Antibody variants against a Listeria DUF2513 protein

The target is a DUF2513 domain-containing protein from Listeria: MKINYDCIRDVLLSVRDQEEYGDLHSDFFTESLGDKYSFHELANAVSLILYEGLAVGDYPTGNMDGNYDYIIRFLTVSGDQFINSVKDDSVWSKAKEEVKNNPIQTLFSFAQIAVSFFR

The starting antibody Fv, with its heavy chain (HC) and light chain (LC) each numbered sequentially: VH: QVQLVQSGAEVKKPGSSVKVSCKASGYTSTEYEDSWVRQAPGQGLEYLGYIISFINIINYNEKFKGRVTITADKSTSTAYMELSSLRSEDTAVYYCARFPDGDKDEPSSSVWGQGTMVTVSS VL: DVVMTQSPLSLPVTLGQPASISCRSSQSLLSSSGYQRLNWFQQRPGQSPRRLIYKASIRDSGVPDRFSGSGSGTDFTLKISRVEAEDVGVYYCMQGLQHPYTFGQGTKLEIK

Modelled complex:
């Protein structure tokens, strides 16, 4: 599955807005973002966020009942830094266009590209 | 309509490996959880592991101590389970299975392969 | 590993009568998301298994409404309100909370 950077940013912004109220379970994301993104897109976004250390939580699991249960507990320092690098919509659009033309495989690399457009 | 078709029965010697395939057809997507379960003759079901190929998450039953490897090939819609260092107690029917999720207008019930008999004898 | 214990292991039933199968887990199956991670499977003679019930009480699509699941925590029950000839087979509970996922021993339902 291709990386959906809009989904990743929306998930991270939701975590920042809500993390003081406790752990965010998969149901929260499917209820709040399910009109924009599929089950699979949300599970993939969370997996990448956790893998690259932007948040702390539990990866999606296969449990033979069709839910990909996952949890995000809180953002790391790296997660906050990623959000700050990409929260401006103009910067975000430019970074996405750059990655479209020169594909990358990591969120860290995406954030570096986004920072280059601030300067 | 939708189905999972497994590779044919195999007879193996102790210490060798077996690789069972599970080809999906009739599906509109390759983005599924594929689970593997086995059943020794006259016995109950035993879970081997799963792959969620679209996010590259794989989990194995630790009982097998790294002898089981589960993979998927999206281009051919085929999942694989390989069991190495075979023992006589690995003699069983091996099943692959898929389960419906909330995103798809796909089958509304679980879909299982027909099973693959693996016999380990000297 | 979470141990799943079914009872009875053999269940002879008269056609049209109710049947009940118990499943007990060695620890709670309640997930942090609030779901009971207990599944029920049916295996008819000579066939692959199929899922009947997931999340303890939700029927898979196409499963007749004479099948129902209930329970929470460590104690779960599968009920068949009126047994039909096609219900012959082995029934397994399975926990989907903690790896490795584990099955009960199975309950063989037979028509007497």
């Amino acid at each position: 599955m291709k990386i959906n950077y809009d989904c990743i940013r929306d998930v991270l912004l939701s975590v920042r807005d809500q993390e003081e109220y406790g752990d965010l379970h998969s149901d929260f994301f499917t209820e709040s973002l399910g009109d924009k993104y599929s089950f699979h897109e949300l599970a993939n976004a969370v997996s990448l966020i956790l893998y690259e250390g932007l948040a702390v939580g539990d990866y999606p699991t296969g449990n033979m009942d069709g839910n990909y249960d996952y949890i995000i507990r809180f953002l790391t320092v790296s997660g906050d830094q990623f959000i700050n690098s990409v929260k401006d919509d103009s910067v975000w659009s430019k970074a996405k266009e750059e990655v479209k033309n020169n594909p990358i495989q990591t969120l860290f690399s995406f954030a570096q590209i986004a920072v280059s457009f601030f300067r | 309509q939708v189905q999972l078709v497994q590779s044919g029965a195999e007879v193996k010697k102790p210490g060798s490996s077996v690789k069972v395939s599970c080809k999906a057809s009739g599906y509109t997507s390759t983005e599924y959880e594929d689970s593997w379960v086995r059943q020794a003759p006259g016995q109950g079901l035993e879970y081997l592991g799963y792959i969620i190929s679209f996010i590259n998450i794989i989990n194995y039953n630790e009982k097998f101590k790294g002898r089981v490897t589960i993979t998927a090939d999206k281009s051919t819609s085929t999942a694989y389970m390989e069991l190495s260092s075979l023992r006589s107690e690995d003699t069983a029917v091996y099943y692959c299975a898929r389960f419906p999720d909330g995103d798809k207008d796909e089958p509304s019930s679980s879909v299982w392969g027909q099973g693959t008999m693996v016999t380990v004898s000297s | 590993d979470v141990v799943m214990t079914q009872s009875p292991l053999s269940l002879p039933v008269t056609l049209g009568q109710p049947a009940s199968i118990s499943c007990r887990s060695s620890q709670s199956l309640l997930s942090s998301s609030g779901y009971q991670r207990l599944n029920w499977f049916q295996q008819r003679p000579g066939q692959s298994p199929r899922r009947l019930i997931y999340k303890a009480s939700i029927r898979d699509s196409g499963v007749p409404d004479r099948f129902s699941g209930s329970g929470s925590g460590t104690d779960f029950t599968l009920k068949i309100s009126r047994v039909e000839a096609e219900d012959v087979g082995v029934y397994y509970c399975m926990q989907g909370l903690q790896h490795p996922y584990t099955f009960g021993q199975g309950t063989k339902l037979e028509i007497k």

None of these antibodies was made or assayed, so every structure and binding effect is a prediction.

Would HC E33L, I55M and D103T hurt how this antibody sticks? HC Glu33 rests on target Gly62, HC Ile55 on target Asn44 and Pro60, and HC Asp103 hydrogen-bonds to the backbone of target Phe39 and His40. Yes, they are predicted to hurt, so the starting antibody remains the current lead. The variant cannot be placed reliably on the target, leaving no contacts to explain why.

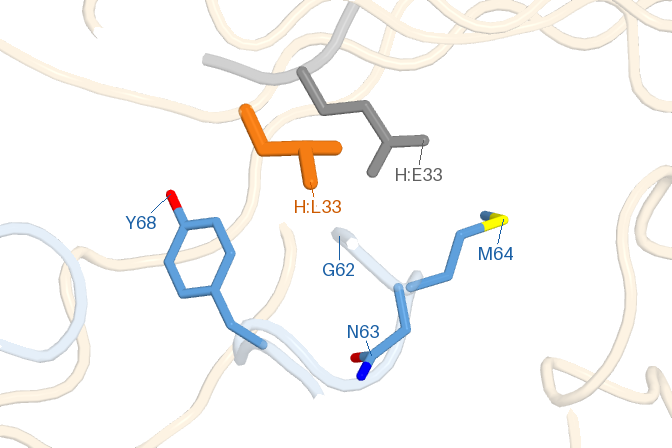
HC E33L, with the old side chain gray, the new one orange, and target Gly62, Asn63, Met64 and Tyr68 blue. Here and below, any dashes link polar atoms that lie close in one sampled model; the text follows the consensus of the predictions, so the two can differ.

Are HC E31S, LC S32G and LC S33Q a help, a hindrance, or neither? HC Glu31 touches target Met1 and His40, while both LC serines graze target His25. Neither, really: predicted binding is about the same, and the lead stays. HC Ser31 hydrogen-bonds to target His40 and LC Gln33 to target Ser26, but HC Asp103 loses target Ser38 and Phe39, perhaps cancelling any gain.

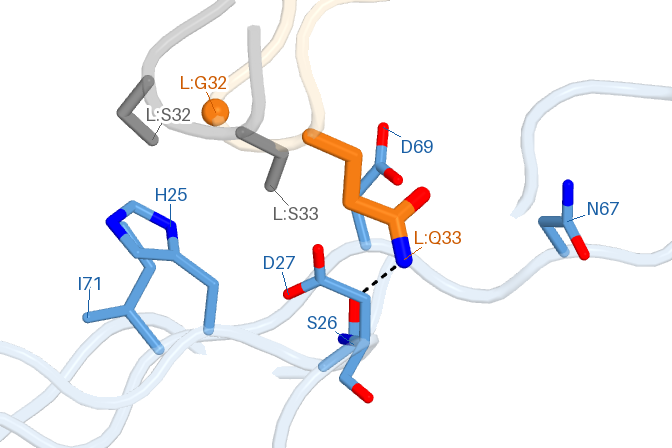
LC S32G and S33Q near target His25, Ser26, Asp27 and Asp69.

Does LC Y101L reduce binding? This CDR-L3 tyrosine lies against target Gly62 and Asn63 and hydrogen-bonds to the glycine's backbone. No, it increases predicted binding, and the variant becomes the current lead. Leucine gives up the hydrogen bond but touches target Asn63 and Met64, and HC Val37 and Trp112 now meet that methionine too. The smaller side chain probably lets it settle deeper into a hydrophobic pocket between the chains.

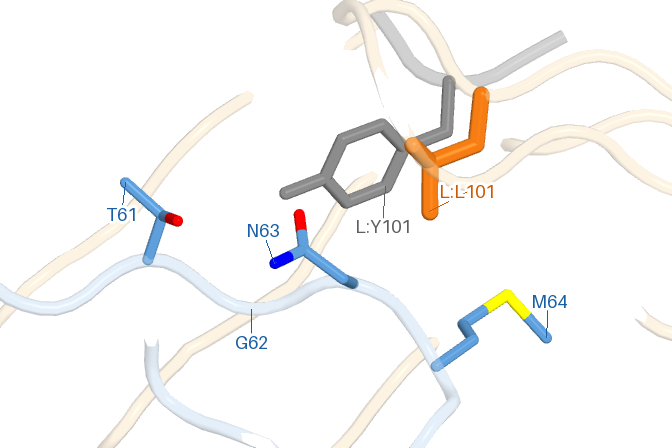
LC Y101L beside target Thr61, Gly62, Asn63 and Met64.

So if we introduce HC F54M, replacing a CDR-H2 ring that contacts target His40, Ala43 and Tyr68, does binding go down? Yes, it is predicted to drop, and phenylalanine stays. Methionine lies against target Met1, Asn44 and Leu48 instead, while HC Ile52 loses target Thr61 and HC Ile55 loses target Pro60. The rigid ring may seat this loop better than a flexible chain can.

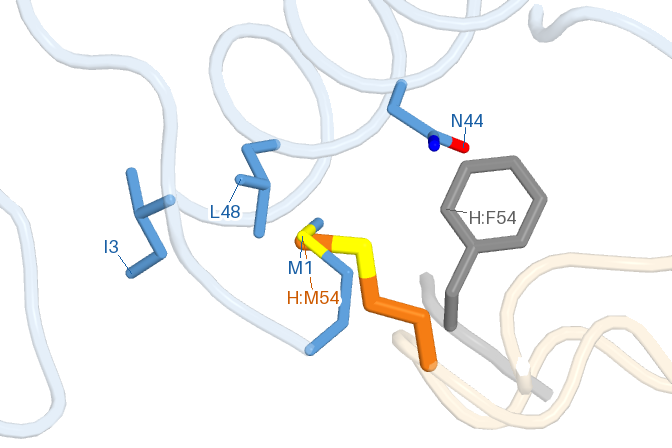
HC F54M, with the old binder laid onto the new pose, near target Met1, Ile3, Asn44 and Leu48.

Would HC S35D, at a CDR-H1 serine touching target Met64, weaken the hold? No, the prediction shows no real effect, and the replacement is set aside. Aspartate keeps the same contact. LC Ser33 and Arg37 gain hydrogen bonds to the target while HC Asp101 loses one, possibly an even trade.

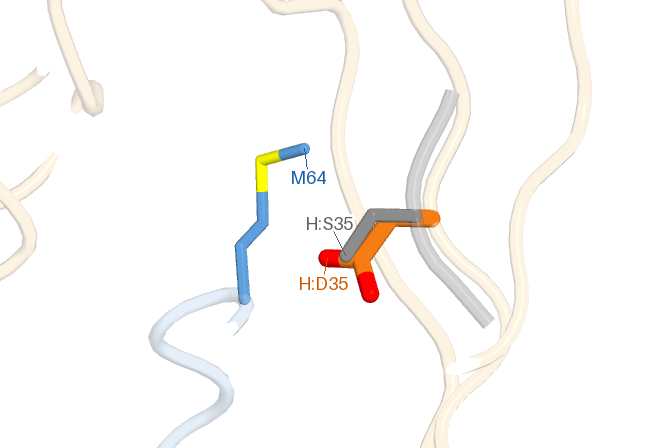
HC S35D next to target Met64.

What is the verdict on HC I57R, where a CDR-H2 isoleucine leans on target Tyr59 and Pro60: help, hindrance, or neither? A predicted help, and it joins the current lead. Arginine keeps only the Tyr59 contact, and elsewhere LC Arg37 gains a hydrogen bond to the backbone of target Asn67. Arginine's flat, charged tip may suit the aromatic ring, though the contacts alone do not establish this.

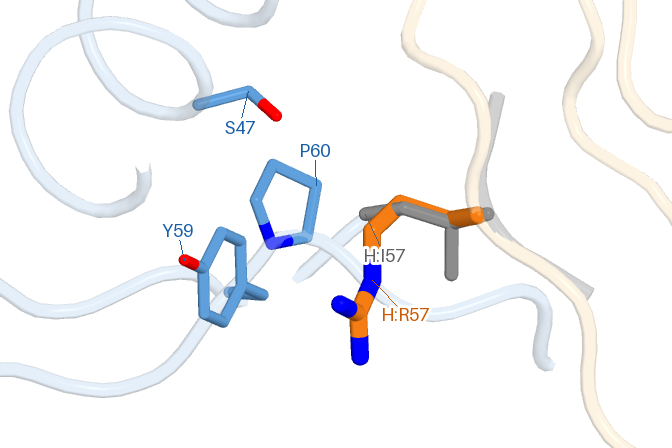
HC I57R with target Ser47, Tyr59 and Pro60.

Does HC R57L, replacing that arginine against target Tyr59, reduce binding? Yes, it reduces computed binding, so arginine is kept. Leucine touches target Tyr59 and Pro60, as isoleucine did, and HC Glu31 loses a hydrogen bond to target His40. Both branched hydrophobic residues trail arginine, suggesting that reach or polarity matters more here than greasy contact.

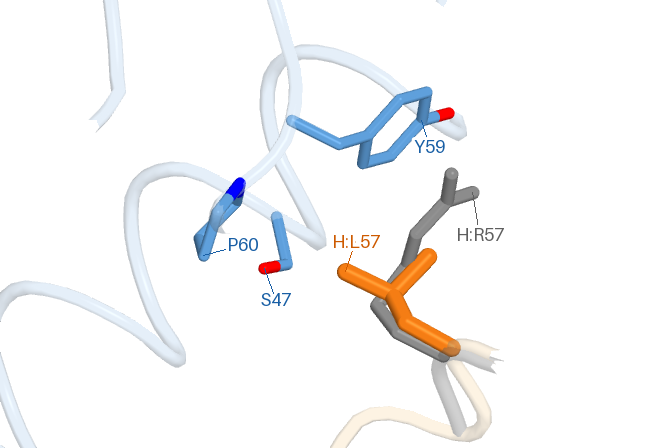
HC R57L with target Ser47, Tyr59 and Pro60.

If we introduce HC E31S, HC P100E and LC G96A, does binding fall? HC Glu31 touches target Met1 and hydrogen-bonds to target His40, HC Pro100 skims target Asp65 and Gly66, and LC Gly96 brushes target Asn63. Yes, it is expected to fall, and the lead is unchanged. LC Ala96 gains contact with target Asn63 and Asp65, but HC Ser31 only grazes target Tyr68, and HC Asp101 lets go of target His40. A looser hold on that histidine may be responsible, although this step isolates no single replacement.

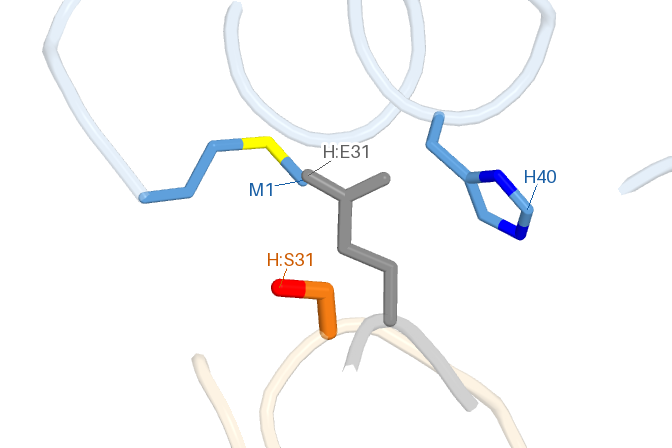
HC E31S beside target Met1 and His40.

Would HC I55L, HC P100D and LC D60S hurt binding? HC Ile55 sits against target Asn44, Ser47 and Pro60, HC Pro100 hardly reaches target Asp65 and Gly66, and LC Asp60 has no lasting contact. No, they are predicted to help, and all three enter the current lead. HC Leu55 trades target Ser47 for Ala43 and Tyr68, while the other two positions remain as detached as before. HC Glu33 and Ser108 gain hydrogen bonds to the target backbone at Gly66 and Asp65, respectively. A better hydrophobic fit is plausible, but the credit belongs to the set.

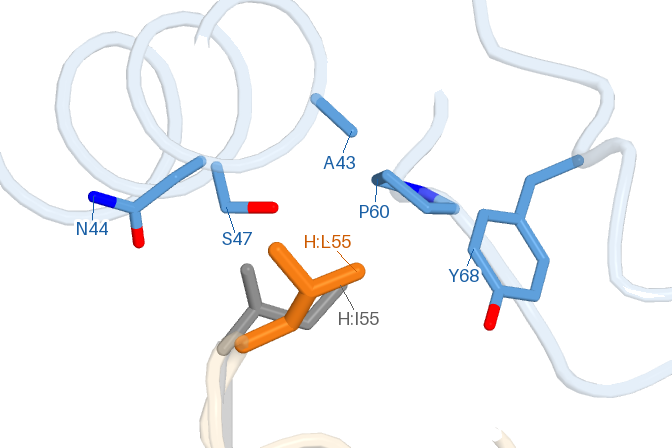
HC I55L among target Ala43, Asn44, Ser47, Pro60 and Tyr68.

Do HC E33L, LC S31Q and LC L101F help, hinder, or do neither? HC Glu33 now hydrogen-bonds to the backbone of target Asn63, Met64 and Gly66, LC Ser31 bonds to target Asp69, and LC Leu101 touches target Asn63 and Met64. They are a large predicted hindrance, and none is kept. HC Leu33 rests on target Gly62 and Tyr68 without those backbone bonds, LC Gln31 scarcely meets target Asp69, and LC Phe101 lacks the Met64 contact. Any of these losses could contribute.

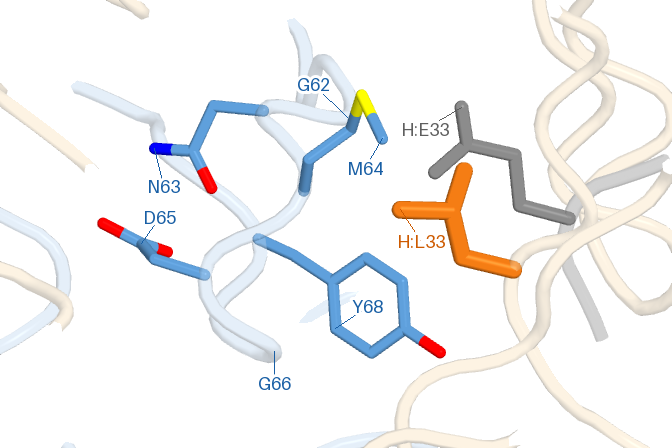
HC E33L beside target Gly62 through Gly66 and Tyr68.

Do HC S108R, LC Y54V and LC G96N reduce binding? HC Ser108 hydrogen-bonds to the backbone of target Asp65, LC Tyr54 lies against that same aspartate, and LC Gly96 just reaches target Asn63. Yes, they reduce modelled binding, so the lead stands. LC Asn96 adds hydrogen bonds to target Asn63 and Asp65, but neither HC Arg108 nor LC Val54 keeps a stable contact, and LC Ser31 and Ser33 lose hydrogen bonds. The new bonds apparently cannot repay those losses.

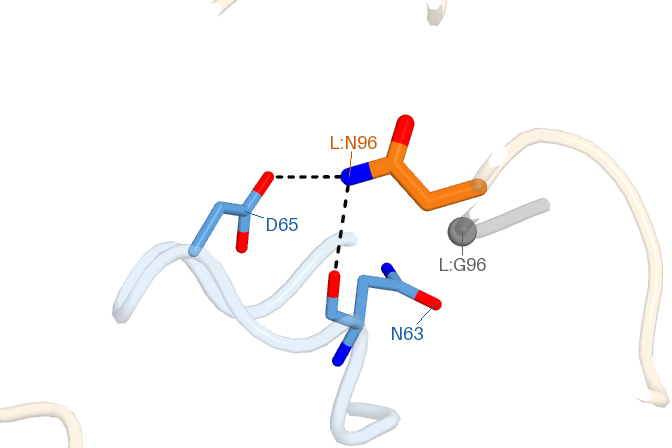
LC G96N with target Asn63 and Asp65.

So with HC R57Y, LC R37N and LC L101T, does binding go down? HC Arg57 contacts target Tyr59 and the Pro60 backbone, LC Arg37 forms salt bridges with target Asp65 and Asp69, and LC Leu101 meets target Asn63 and Met64. Yes, predicted binding drops sharply, and the lead is retained. The antibody shifts, with HC Tyr57 on target Ser47 and Tyr51, LC Asn37 bonding to target Asn63, and LC Thr101 grazing target Thr61. Lost charge pairing and a less hydrophobic pocket are likely causes, but this step cannot separate them.

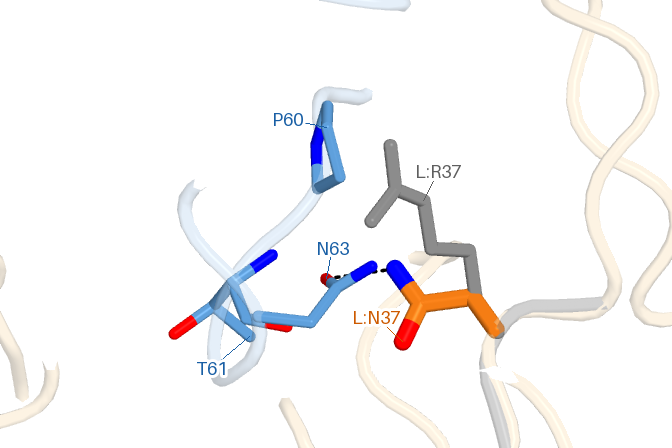
LC R37N, with the old binder laid onto the new pose, near target Pro60, Thr61 and Asn63.

Would HC E33S alone hurt the antibody's grip? The CDR-H1 glutamate touches target Gly62 and Tyr68 while bonding to the backbone of target Asn63, Met64 and Gly66. Yes, it is predicted to hurt badly, and glutamate stays. Serine makes only a backbone hydrogen bond with target Tyr68, and HC Ser108 and LC Ser31 lose their bonds too. Serine seems too short to hold the target loop, whose backbone NH groups would suit a carboxylate.

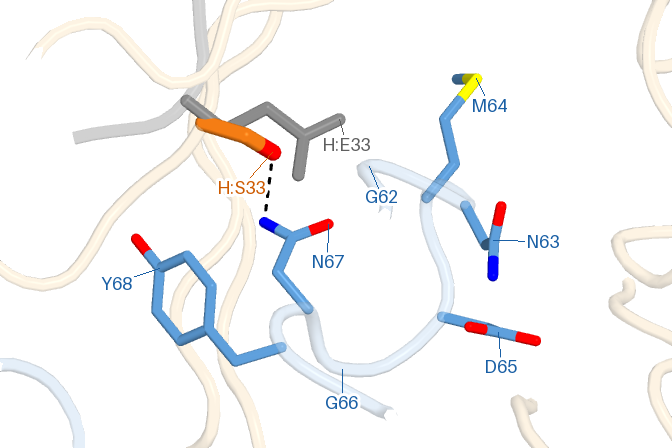
HC E33S alongside target Gly62 through Tyr68.

And the verdict on HC E33D, at the same glutamate bonded to the target loop's backbone: help, hindrance, or neither? A predicted hindrance, though a smaller one than serine, and the lead is unchanged. Aspartate touches target Gly62 and hydrogen-bonds to target Tyr68, but misses the backbone of target Asn63, Met64 and Gly66. Since the charge is preserved, glutamate's extra carbon of reach probably makes the difference.

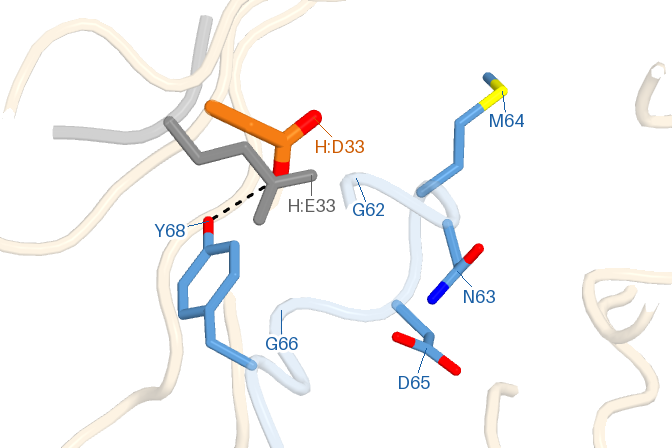
HC E33D near target Gly62 through Gly66 and Tyr68.

The best design overall carries HC I55L, I57R and P100D with LC D60S and Y101L. Its interface is modelled with confidence, and it is predicted to bind far better than the start: VH: QVQLVQSGAEVKKPGSSVKVSCKASGYTSTEYEDSWVRQAPGQGLEYLGYIISFLNRINYNEKFKGRVTITADKSTSTAYMELSSLRSEDTAVYYCARFDDGDKDEPSSSVWGQGTMVTVSS VL: DVVMTQSPLSLPVTLGQPASISCRSSQSLLSSSGYQRLNWFQQRPGQSPRRLIYKASIRSSGVPDRFSGSGSGTDFTLKISRVEAEDVGVYYCMQGLQHPLTFGQGTKLEIK

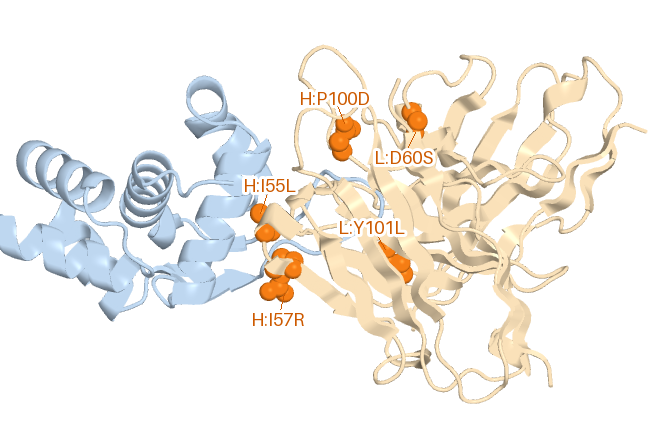
The whole final complex, with the target pale blue, the antibody pale orange and side chains that differ from the start as orange spheres.

The predictions favor a binder that grips the target loop from Gly62 to Asp69. Target Met64 suits a hydrophobic pocket between the chains, lined by HC Val37, Tyr47, Phe99 and Trp112 and LC Phe41, Met94 and Phe103, with leucine preferred to tyrosine at LC 101. The loop's backbone calls for a long acidic side chain, glutamate, at HC 33. Target Asp65 and Asp69 pair with the positive LC Arg37, although its contribution is never isolated.

Beside that loop, the predictions favor phenylalanine at HC 54 against target His40 and arginine at HC 57 against target Tyr59. Leucine at HC 55 is supported only as part of a set. They argue against shortening HC Glu33, exchanging the HC Phe54 ring for methionine, putting a branched hydrophobic residue at HC 57, or giving up established contacts around target Asp65 for new hydrogen bonds.